# Mutating a Minibinder Against a Cupin Domain

The target was a cupin type-2 domain-containing protein from Bacillota, possibly one domain of a longer chain. Its binding site combined strands and loops, with hydrophobic side chains set among polar and charged ones. The binder, a 92-residue minibinder, met this surface mainly with its second and third helices.

Target sequence: MAGELKREGKYLAKLGDGNQFPSEYGIYTEQTAEIIPTDYFLVGSSFCSPGKAHAAHAHDDCDEIILFQGGEGIFTVGDERYEIREGDMYFAPKGVAHSAENTSVVPLRMTVVKVKERYTKK

Starting binder: GDEFDDDNDAEVEVVIERLREMAELLDEYFSRKLKDEELRDAFADQFYDAVDFVIDVIENGDYSDKQLERVLREMEYFFRAQLRAADRLAER

Folding the sequences together gives this model.
Amino acid sequence: MAGELKREGKYLAKLGDGNQFPSEYGIYTEQTAEIIPTDYFLVGSSFCSPGKAHAAHAHDDCDEIILFQGGEGIFTVGDERYEIREGDMYFAPKGVAHSAENTSVVPLRMTVVKVKERYTKK
Amino acid sequence: GDEFDDDNDAEVEVVIERLREMAELLDEYFSRKLKDEELRDAFADQFYDAVDFVIDVIENGDYSDKQLERVLREMEYFFRAQLRAADRLAER
């Protein structure tokens, strides 16, 4: 018998699931906190309000991949500045400061993946 | 006058009215769901600031009907994310 389609389960984190971190600039949701806690990575979603910015920050213990899902803005990493376009993927290496500014009239939406260990090919 | 421009002005006004309504509804929702006054104010102020910024830009810009529809759709998405955040925080 074919499996029933699901919208609930331990392998699914829906938008809004997880730990919520509101700020004056928007909301970050740590979605993987709800489904599979792991030492290897965290995945979350971020909304940055029109006209606001995530202040520059760095993580000494993880690399970050930032995937922009919608909106426009300026991404700064190290001493480089990039014009954000929907679908862009950025890498923020551990210890490197980065920021995202929403210069548009829609929310700047992104998925953030934090990885604590490097992939090792054997 | 320019009746053609009046149609575009009417669309901008519809979007503005809906954005203001979302901000008011969100403020009322936070007041009911969150007991922490500083947190309630931070959420409400954040969304009111976002709405004010968007209104100022679209009033002074030249936005097509498709662009205005996108603004409304994306701000509604953000509005729903705020509601979910309040629900999750209230469970704590």

Every structure and effect on binding here was a model's prediction, presumably a reasonable guess but never a measurement. Each variant was built on the running best, initially the starting design, and compared with it. Mutated residues always belong to the binder, and the partners they contact belong to the target.

## Leucine in place of Gln46, proline in place of Asp49 and Val71

On helix 2, Gln46 hydrogen-bonded to the target's Ser49 and the backbone of Ser23 and Gly26, while Asp49 formed a salt bridge with Lys52. On helix 3, Val71 rested against Val105.

With these mutations, the binder was predicted to bind far worse, and they were discarded. No reliable complex emerged. Leucine's side chain cannot hydrogen-bond and proline disrupts helices, so any of the three could have contributed.

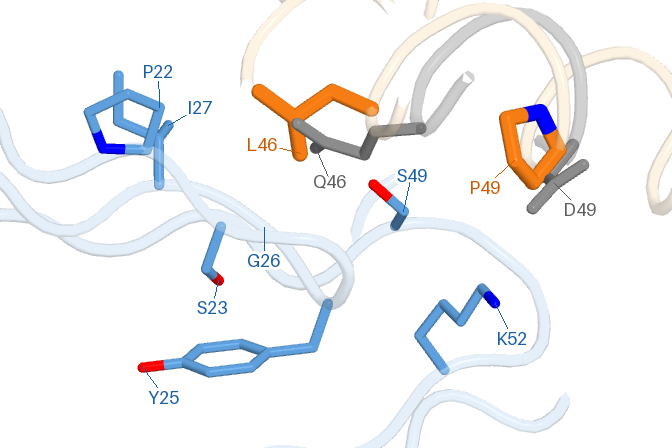
Leucine in place of Gln46 and proline in place of Asp49 near the target's Ser23, Gly26, Ser49 and Lys52, with old side chains gray, new ones orange and target residues blue. Dashes in these pictures mark polar contacts in a single prediction; only those that persist from model to model count as bonds in the text.

## Leucine in place of Gln82

Gln82, on helix 3, lay against the target's Ile27.

Leucine here weakened predicted binding and was dropped. It still touched Ile27, but the binder's Arg88 lost its salt bridge to Asp17, and both Arg88 and Leu89 left Gln20. The greasier side chain may have shifted the end of the helix.

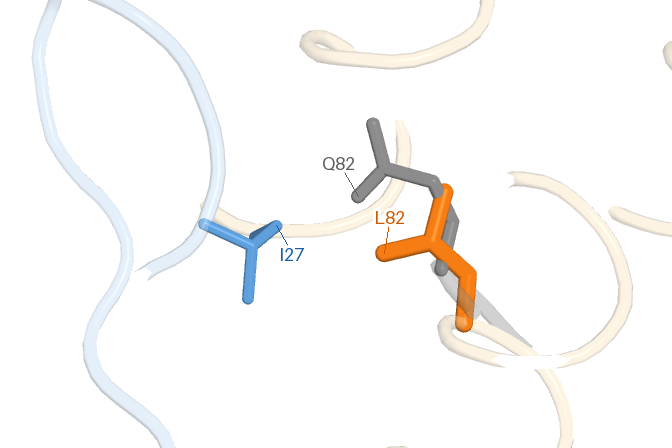
Leucine in place of Gln82, beside the target's Ile27.

## Arginine in place of Tyr63, glycine in place of Ala85, leucine in place of Arg88

Tyr63, in a binder loop, touched the target's Val105. On helix 3, Ala85 met Gln20, and Arg88 formed salt bridges with Asp17 and Glu34.

The predicted effect, judged against the running best, was a reduction in binding, so none was kept. Arg63 found no stable partner, Gly85 only grazed the target, and Leu88 touched Asp17 and Gly18 without pairing charges. The binder's Val54 also left Pro50 and Val105. Thinner packing at both ends of the site probably mattered.

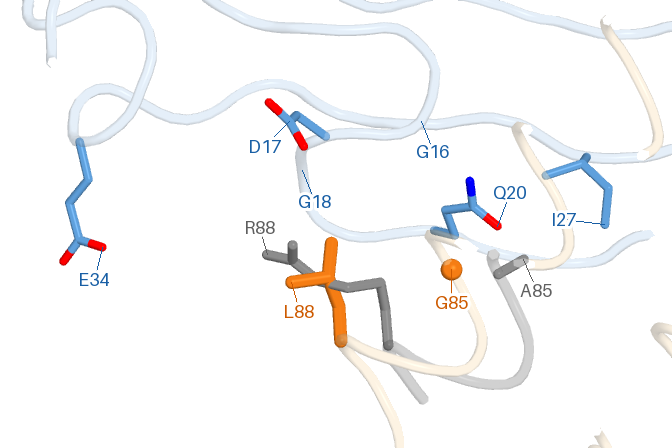
Leucine in place of Arg88 and glycine in place of Ala85, near the target's Asp17, Gln20 and Glu34.

## Leucine in place of Phe53, serine in place of Val54, tyrosine in place of Arg88

On helix 2, Phe53 covered the target's Pro50 and Gly51, and Val54 touched Pro50 and Val105. Arg88 paired with Asp17 and Glu34.

Once these were introduced, the modelled interaction weakened greatly, and the set was rejected. Leu53 met Pro50 and Lys52, Ser54 hydrogen-bonded to the Val105 backbone, and Tyr88 to Glu34. The new polar bonds may have been poor compensation for lost hydrophobic cover around Pro50.

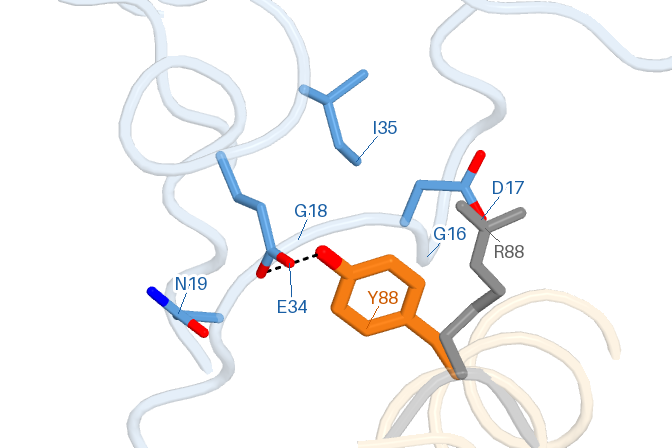
Tyrosine in place of Arg88 near the target's Asp17, Gly18 and Glu34, with the old binder superimposed on the new pose.

## Phenylalanine in place of Leu89

Leu89, near the end of helix 3, contacted the target's Gln20 and Pro22.

With phenylalanine there, the binder was expected to bind worse, so leucine stayed. The ring only brushed Gln20, which the binder's Arg88 also lost. A rigid ring apparently fitted less well than a branched aliphatic group.

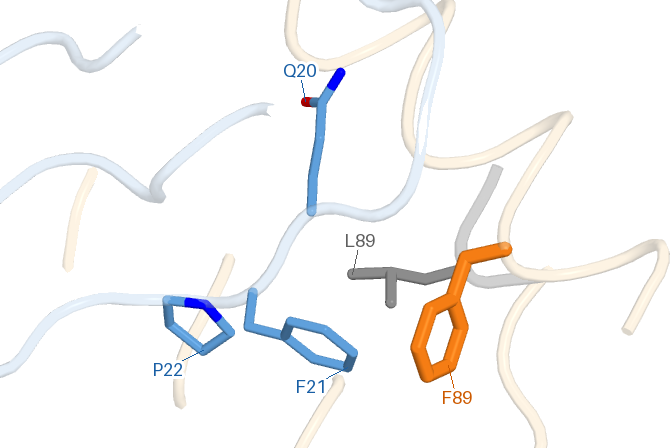
Phenylalanine in place of Leu89, near the target's Gln20 and Pro22.

## Proline in place of Ala50, alanine in place of Glu74, histidine in place of Tyr77

Ala50, on helix 2, skimmed the target's Ser49 and Pro50. On helix 3, Glu74 touched Val106 and Pro107 and paired with Arg109, while Tyr77 lay against Leu15, Phe47 and Arg109.

These mutations sharply weakened predicted binding and were abandoned. The model could not place the binder with confidence. A proline-distorted helix and reduced central packing were both plausible causes.

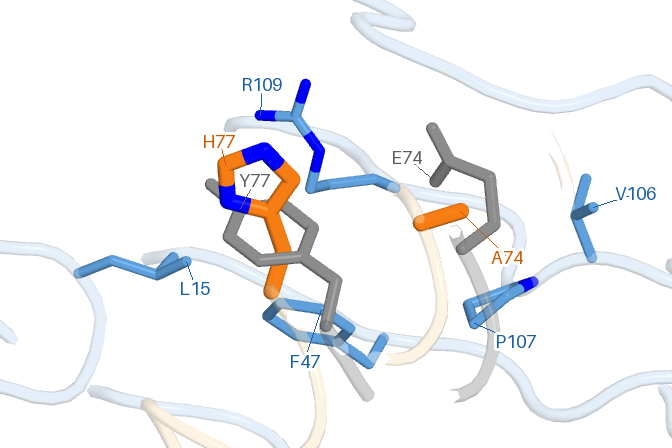
Alanine in place of Glu74 and histidine in place of Tyr77, near the target's Leu15, Phe47, Pro107 and Arg109.

## Lysine in place of Val71

Val71 made a hydrophobic contact with the target's Val105.

The computed effect of lysine was a large reduction in binding, and valine remained. No dependable pose was found. A long, charged side chain probably could not be accommodated where the compact valine sat.

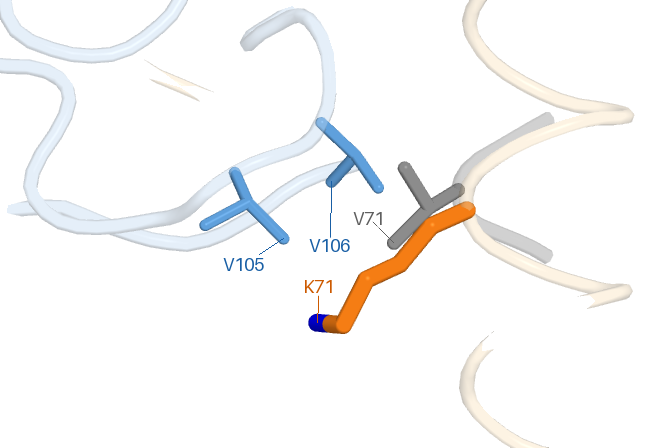
Lysine in place of Val71, near the target's Val105 and Val106.

## Leucine in place of Glu74, tyrosine in place of Phe78 and Arg88

Glu74 paired with the target's Arg109, and Arg88 with Asp17 and Glu34. Phe78, in the middle of helix 3, touched Ile27, Phe47, Ser49 and Pro107.

Once all three were introduced, the predicted interaction persisted roughly unaltered, and the running best stood. Leu74 touched Val106, Tyr78 kept most of the ring's packing and hydrogen-bonded to Ser49, and Tyr88 bonded to Glu34. The original salt bridges thus seemed dispensable in this combination, perhaps offset by the new bonds.

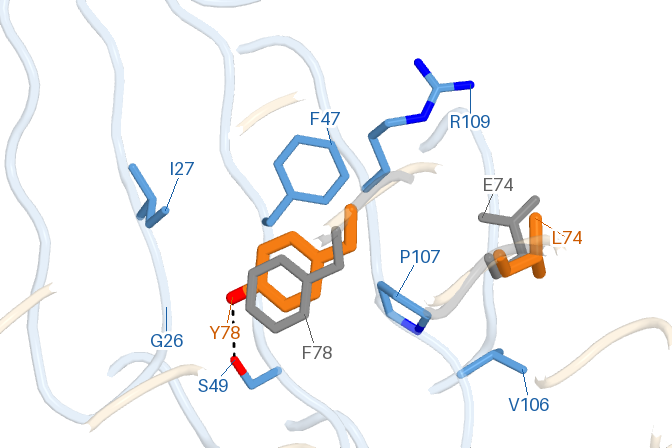
Tyrosine in place of Phe78 and leucine in place of Glu74, near the target's Phe47, Ser49, Val106 and Arg109.

## Tyrosine in place of Arg70

Arg70, on helix 3, formed a salt bridge with the target's Glu72 and leaned on Val106.

With tyrosine there, the binder was predicted to bind worse, so arginine was retained. The ring preserved the Val106 contact, leaving the lost charge pair as the likely cause.

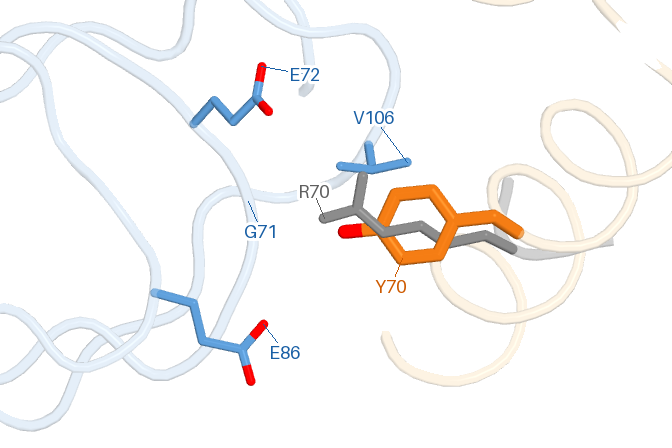
Tyrosine in place of Arg70, near the target's Glu72 and Val106.

## Tyrosine in place of Phe43, tryptophan in place of Arg70, asparagine in place of Arg88

Phe43, on helix 2, rested on the target's Pro22. Arg70 paired with Glu72, and Arg88 with Asp17 and Glu34.

The three together greatly weakened modelled binding and were set aside. Tyr43 added a contact with Ile27, Trp70 lay across Gly71, Glu72 and Val106, and Asn88 bonded to the Gly16 backbone. Both arginines' salt bridges vanished, and the binder's Glu74 approached the target's like-charged Glu86. Poorer charge matching may have combined with looser packing around Pro50 and Pro107.

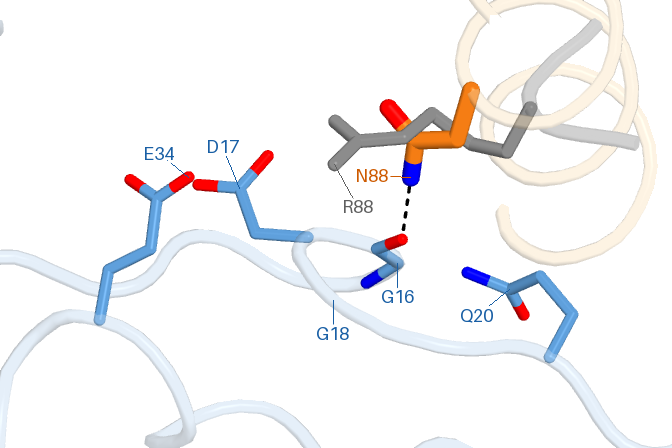
Asparagine in place of Arg88, near the target's Gly16, Asp17 and Glu34.

## Phenylalanine in place of Val71

Val71 sat against the target's Val105.

The predicted effect of phenylalanine was a steep reduction in binding, and it was not adopted. The ring reached both Val105 and Val106, but the binder's Tyr63 left Val105, Glu74 left Pro107, and Gln46 lost its bond to Ser23. Extra bulk probably displaced the binder, so being hydrophobic was not enough.

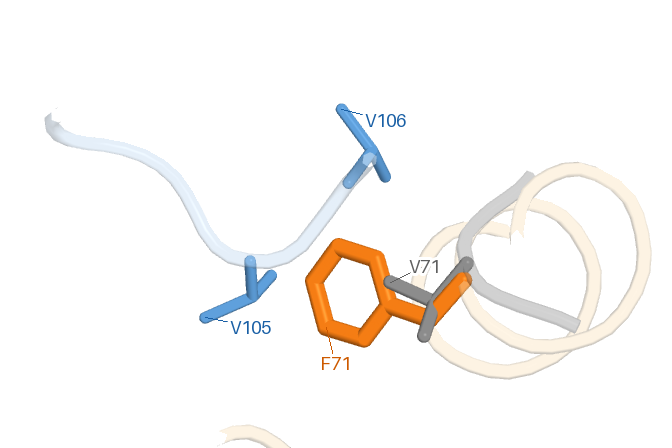
Phenylalanine in place of Val71, beside the target's Val105 and Val106.

## Lysine in place of Val57

Val57, on helix 2, also touched the target's Val105.

Once lysine was introduced, the predicted interaction strengthened, and this variant became the running best. Lys57 still met Val105, while the binder's Arg84 left Gly16 and Arg88 lost its salt bridge with Glu34. These contacts did not explain the gain. Lysine may have been tolerated because it could pack with its hydrocarbon stem and leave its charge in water.

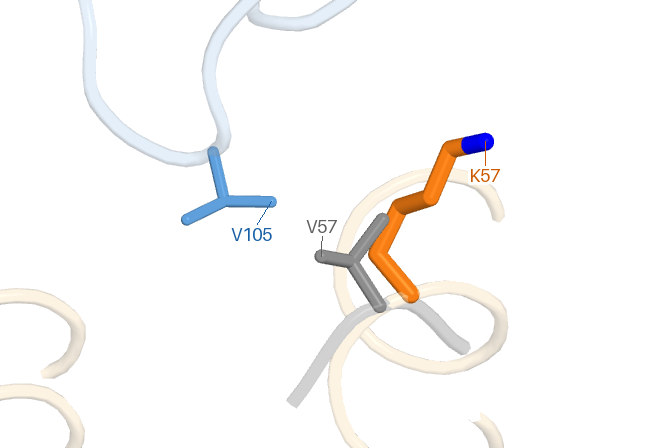
Lysine in place of Val57, beside the target's Val105.

## Leucine in place of Ala42, phenylalanine in place of Tyr77, valine in place of Ala81

Ala42, on helix 2, had no steady partner. Tyr77 lay against the target's Leu15, Phe47 and Arg109, and Ala81, a helical turn away, touched Phe47.

With these mutations, the binder was predicted to bind better, and all three joined Lys57 in the running best. Leu42 reached Pro22, Ser23 and Glu24, while Phe77 and Val81 kept their predecessors' partners. The binder's Arg84 regained Gly16, and Arg88 regained Glu34. New packing near Pro22 and more hydrophobic cover on Phe47 may both have helped, though no mutation could be credited separately.

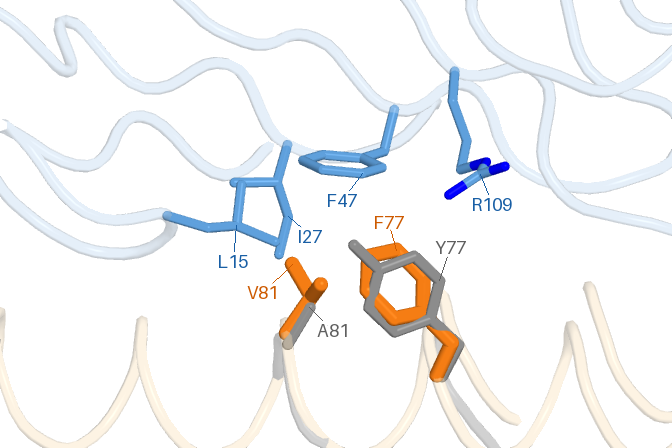
Phenylalanine in place of Tyr77 and valine in place of Ala81, near the target's Leu15, Phe47 and Arg109.

## Leucine in place of Phe43

Phe43 rested on the target's Pro22.

Leucine left predicted binding essentially unchanged and was not carried forward. It touched Pro22 too, suggesting that this contact did not require an aromatic ring.

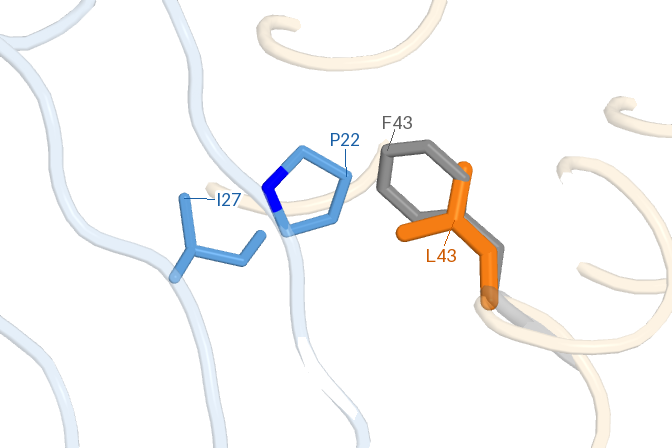
Leucine in place of Phe43, near the target's Pro22 and Ile27.

## Lysine in place of Leu39, leucine in place of Phe43, isoleucine in place of Leu89

Leu39, on helix 2, only grazed the target's Pro22. Phe43 packed against that proline, and Leu89 against both it and Gln20.

The computed effect on binding was about neutral, so the running best was unchanged. Lys39 made no lasting contact, while Leu43 and Ile89 retained the old partners. Conservative hydrophobic swaps apparently preserved the fit.

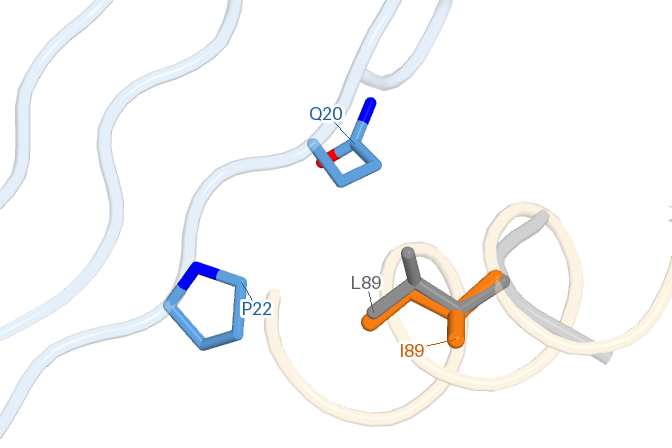
Isoleucine in place of Leu89, beside the target's Gln20 and Pro22.

## Alanine in place of Val71, lysine in place of Arg84, glutamate in place of Ala85

Val71 touched the target's Val105, and Ala85 touched Gln20. Arg84, on helix 3, met Gly16 and formed a salt bridge with Asp17.

Once these were introduced, the predicted interaction weakened markedly, and they were discarded. Ala71 still reached Val105 and Glu85 met Gln20 and Ile27, but Lys84 had no stable partner. The binder's Arg88 stopped packing against Asp17 and Gly18, and Glu74 lost its salt bridge with Arg109. An underfilled position 71 and an added acid near the acidic loop could each have contributed.

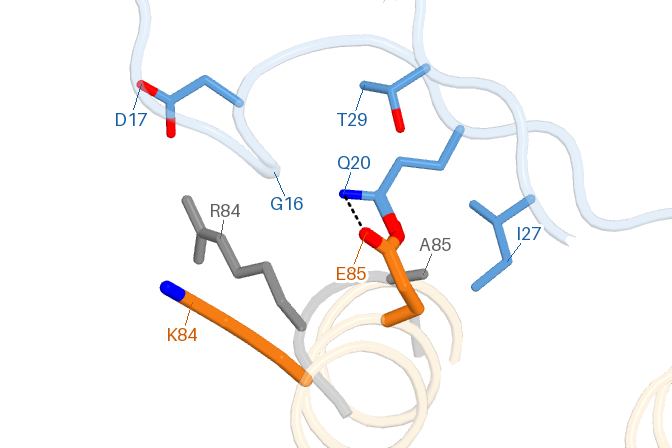
Glutamate in place of Ala85 and lysine in place of Arg84, near the target's Asp17, Gln20 and Ile27.

## Arginine in place of Val12, tyrosine in place of Phe53, phenylalanine in place of Tyr63

Val12, on helix 1, had no steady target contact. Phe53 covered Pro50 and Gly51, and Tyr63 touched Val105.

With these mutations, the binder was expected to bind about equally well, and none was retained. Arg12 likewise found no partner and both rings kept theirs, suggesting that the hydroxyl groups mattered little.

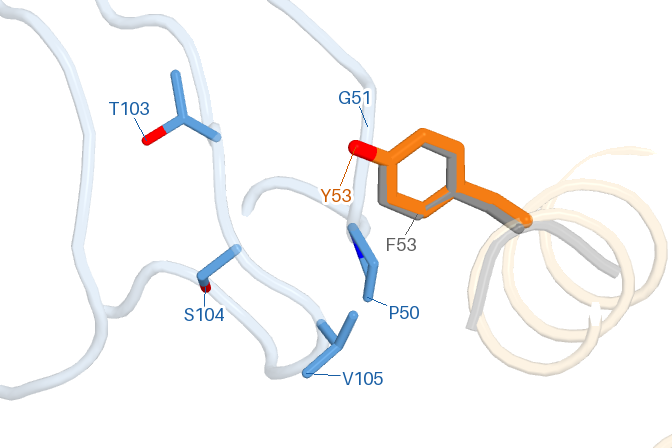
Tyrosine in place of Phe53, near the target's Pro50 and Gly51.

## What the target wanted from a binder

The overall best design carried leucine in place of Ala42, lysine in place of Val57, phenylalanine in place of Tyr77 and valine in place of Ala81. It had a confidently modelled interface and was predicted to bind far better than the start.

Final binder: GDEFDDDNDAEVEVVIERLREMAELLDEYFSRKLKDEELRDLFADQFYDAVDFVIDKIENGDYSDKQLERVLREMEFFFRVQLRAADRLAER

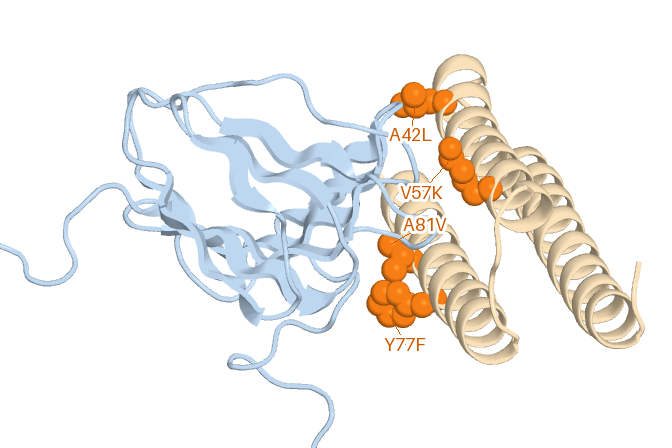
The final complex, with the target pale blue, the binder pale orange and side chains differing from the start as orange spheres.

The predictions favored a closely fitted hydrophobic center. The binder's Phe77, Phe78 and Val81 covered the target's Phe47, an aromatic ring at 53 and Val54 covered Pro50, and Val71 met Val105. Every replacement of Val71 came with much worse predicted binding, including lysine and phenylalanine alone, whereas lysine was favored at 57. Around Pro22, the predictions suited leucine at 42, phenylalanine or leucine at 43, and leucine or isoleucine at 89.

Polar groups completed the interface. The predictions favored keeping Arg70 opposite the target's Glu72. The binder's Gln46 supplied hydrogen bonds and Asp49, Glu74, Arg84 and Arg88 supplied salt bridges, although none was tested alone, and Glu74 and Arg88 proved replaceable in one combination.

The predictions argued against bulk or charge at 71, tyrosine at 70, leucine at 82 and phenylalanine at 89. With less certainty, since other mutations accompanied them, they also disfavored prolines in the contacting helices, serine at 54, and glycine or glutamate at 85.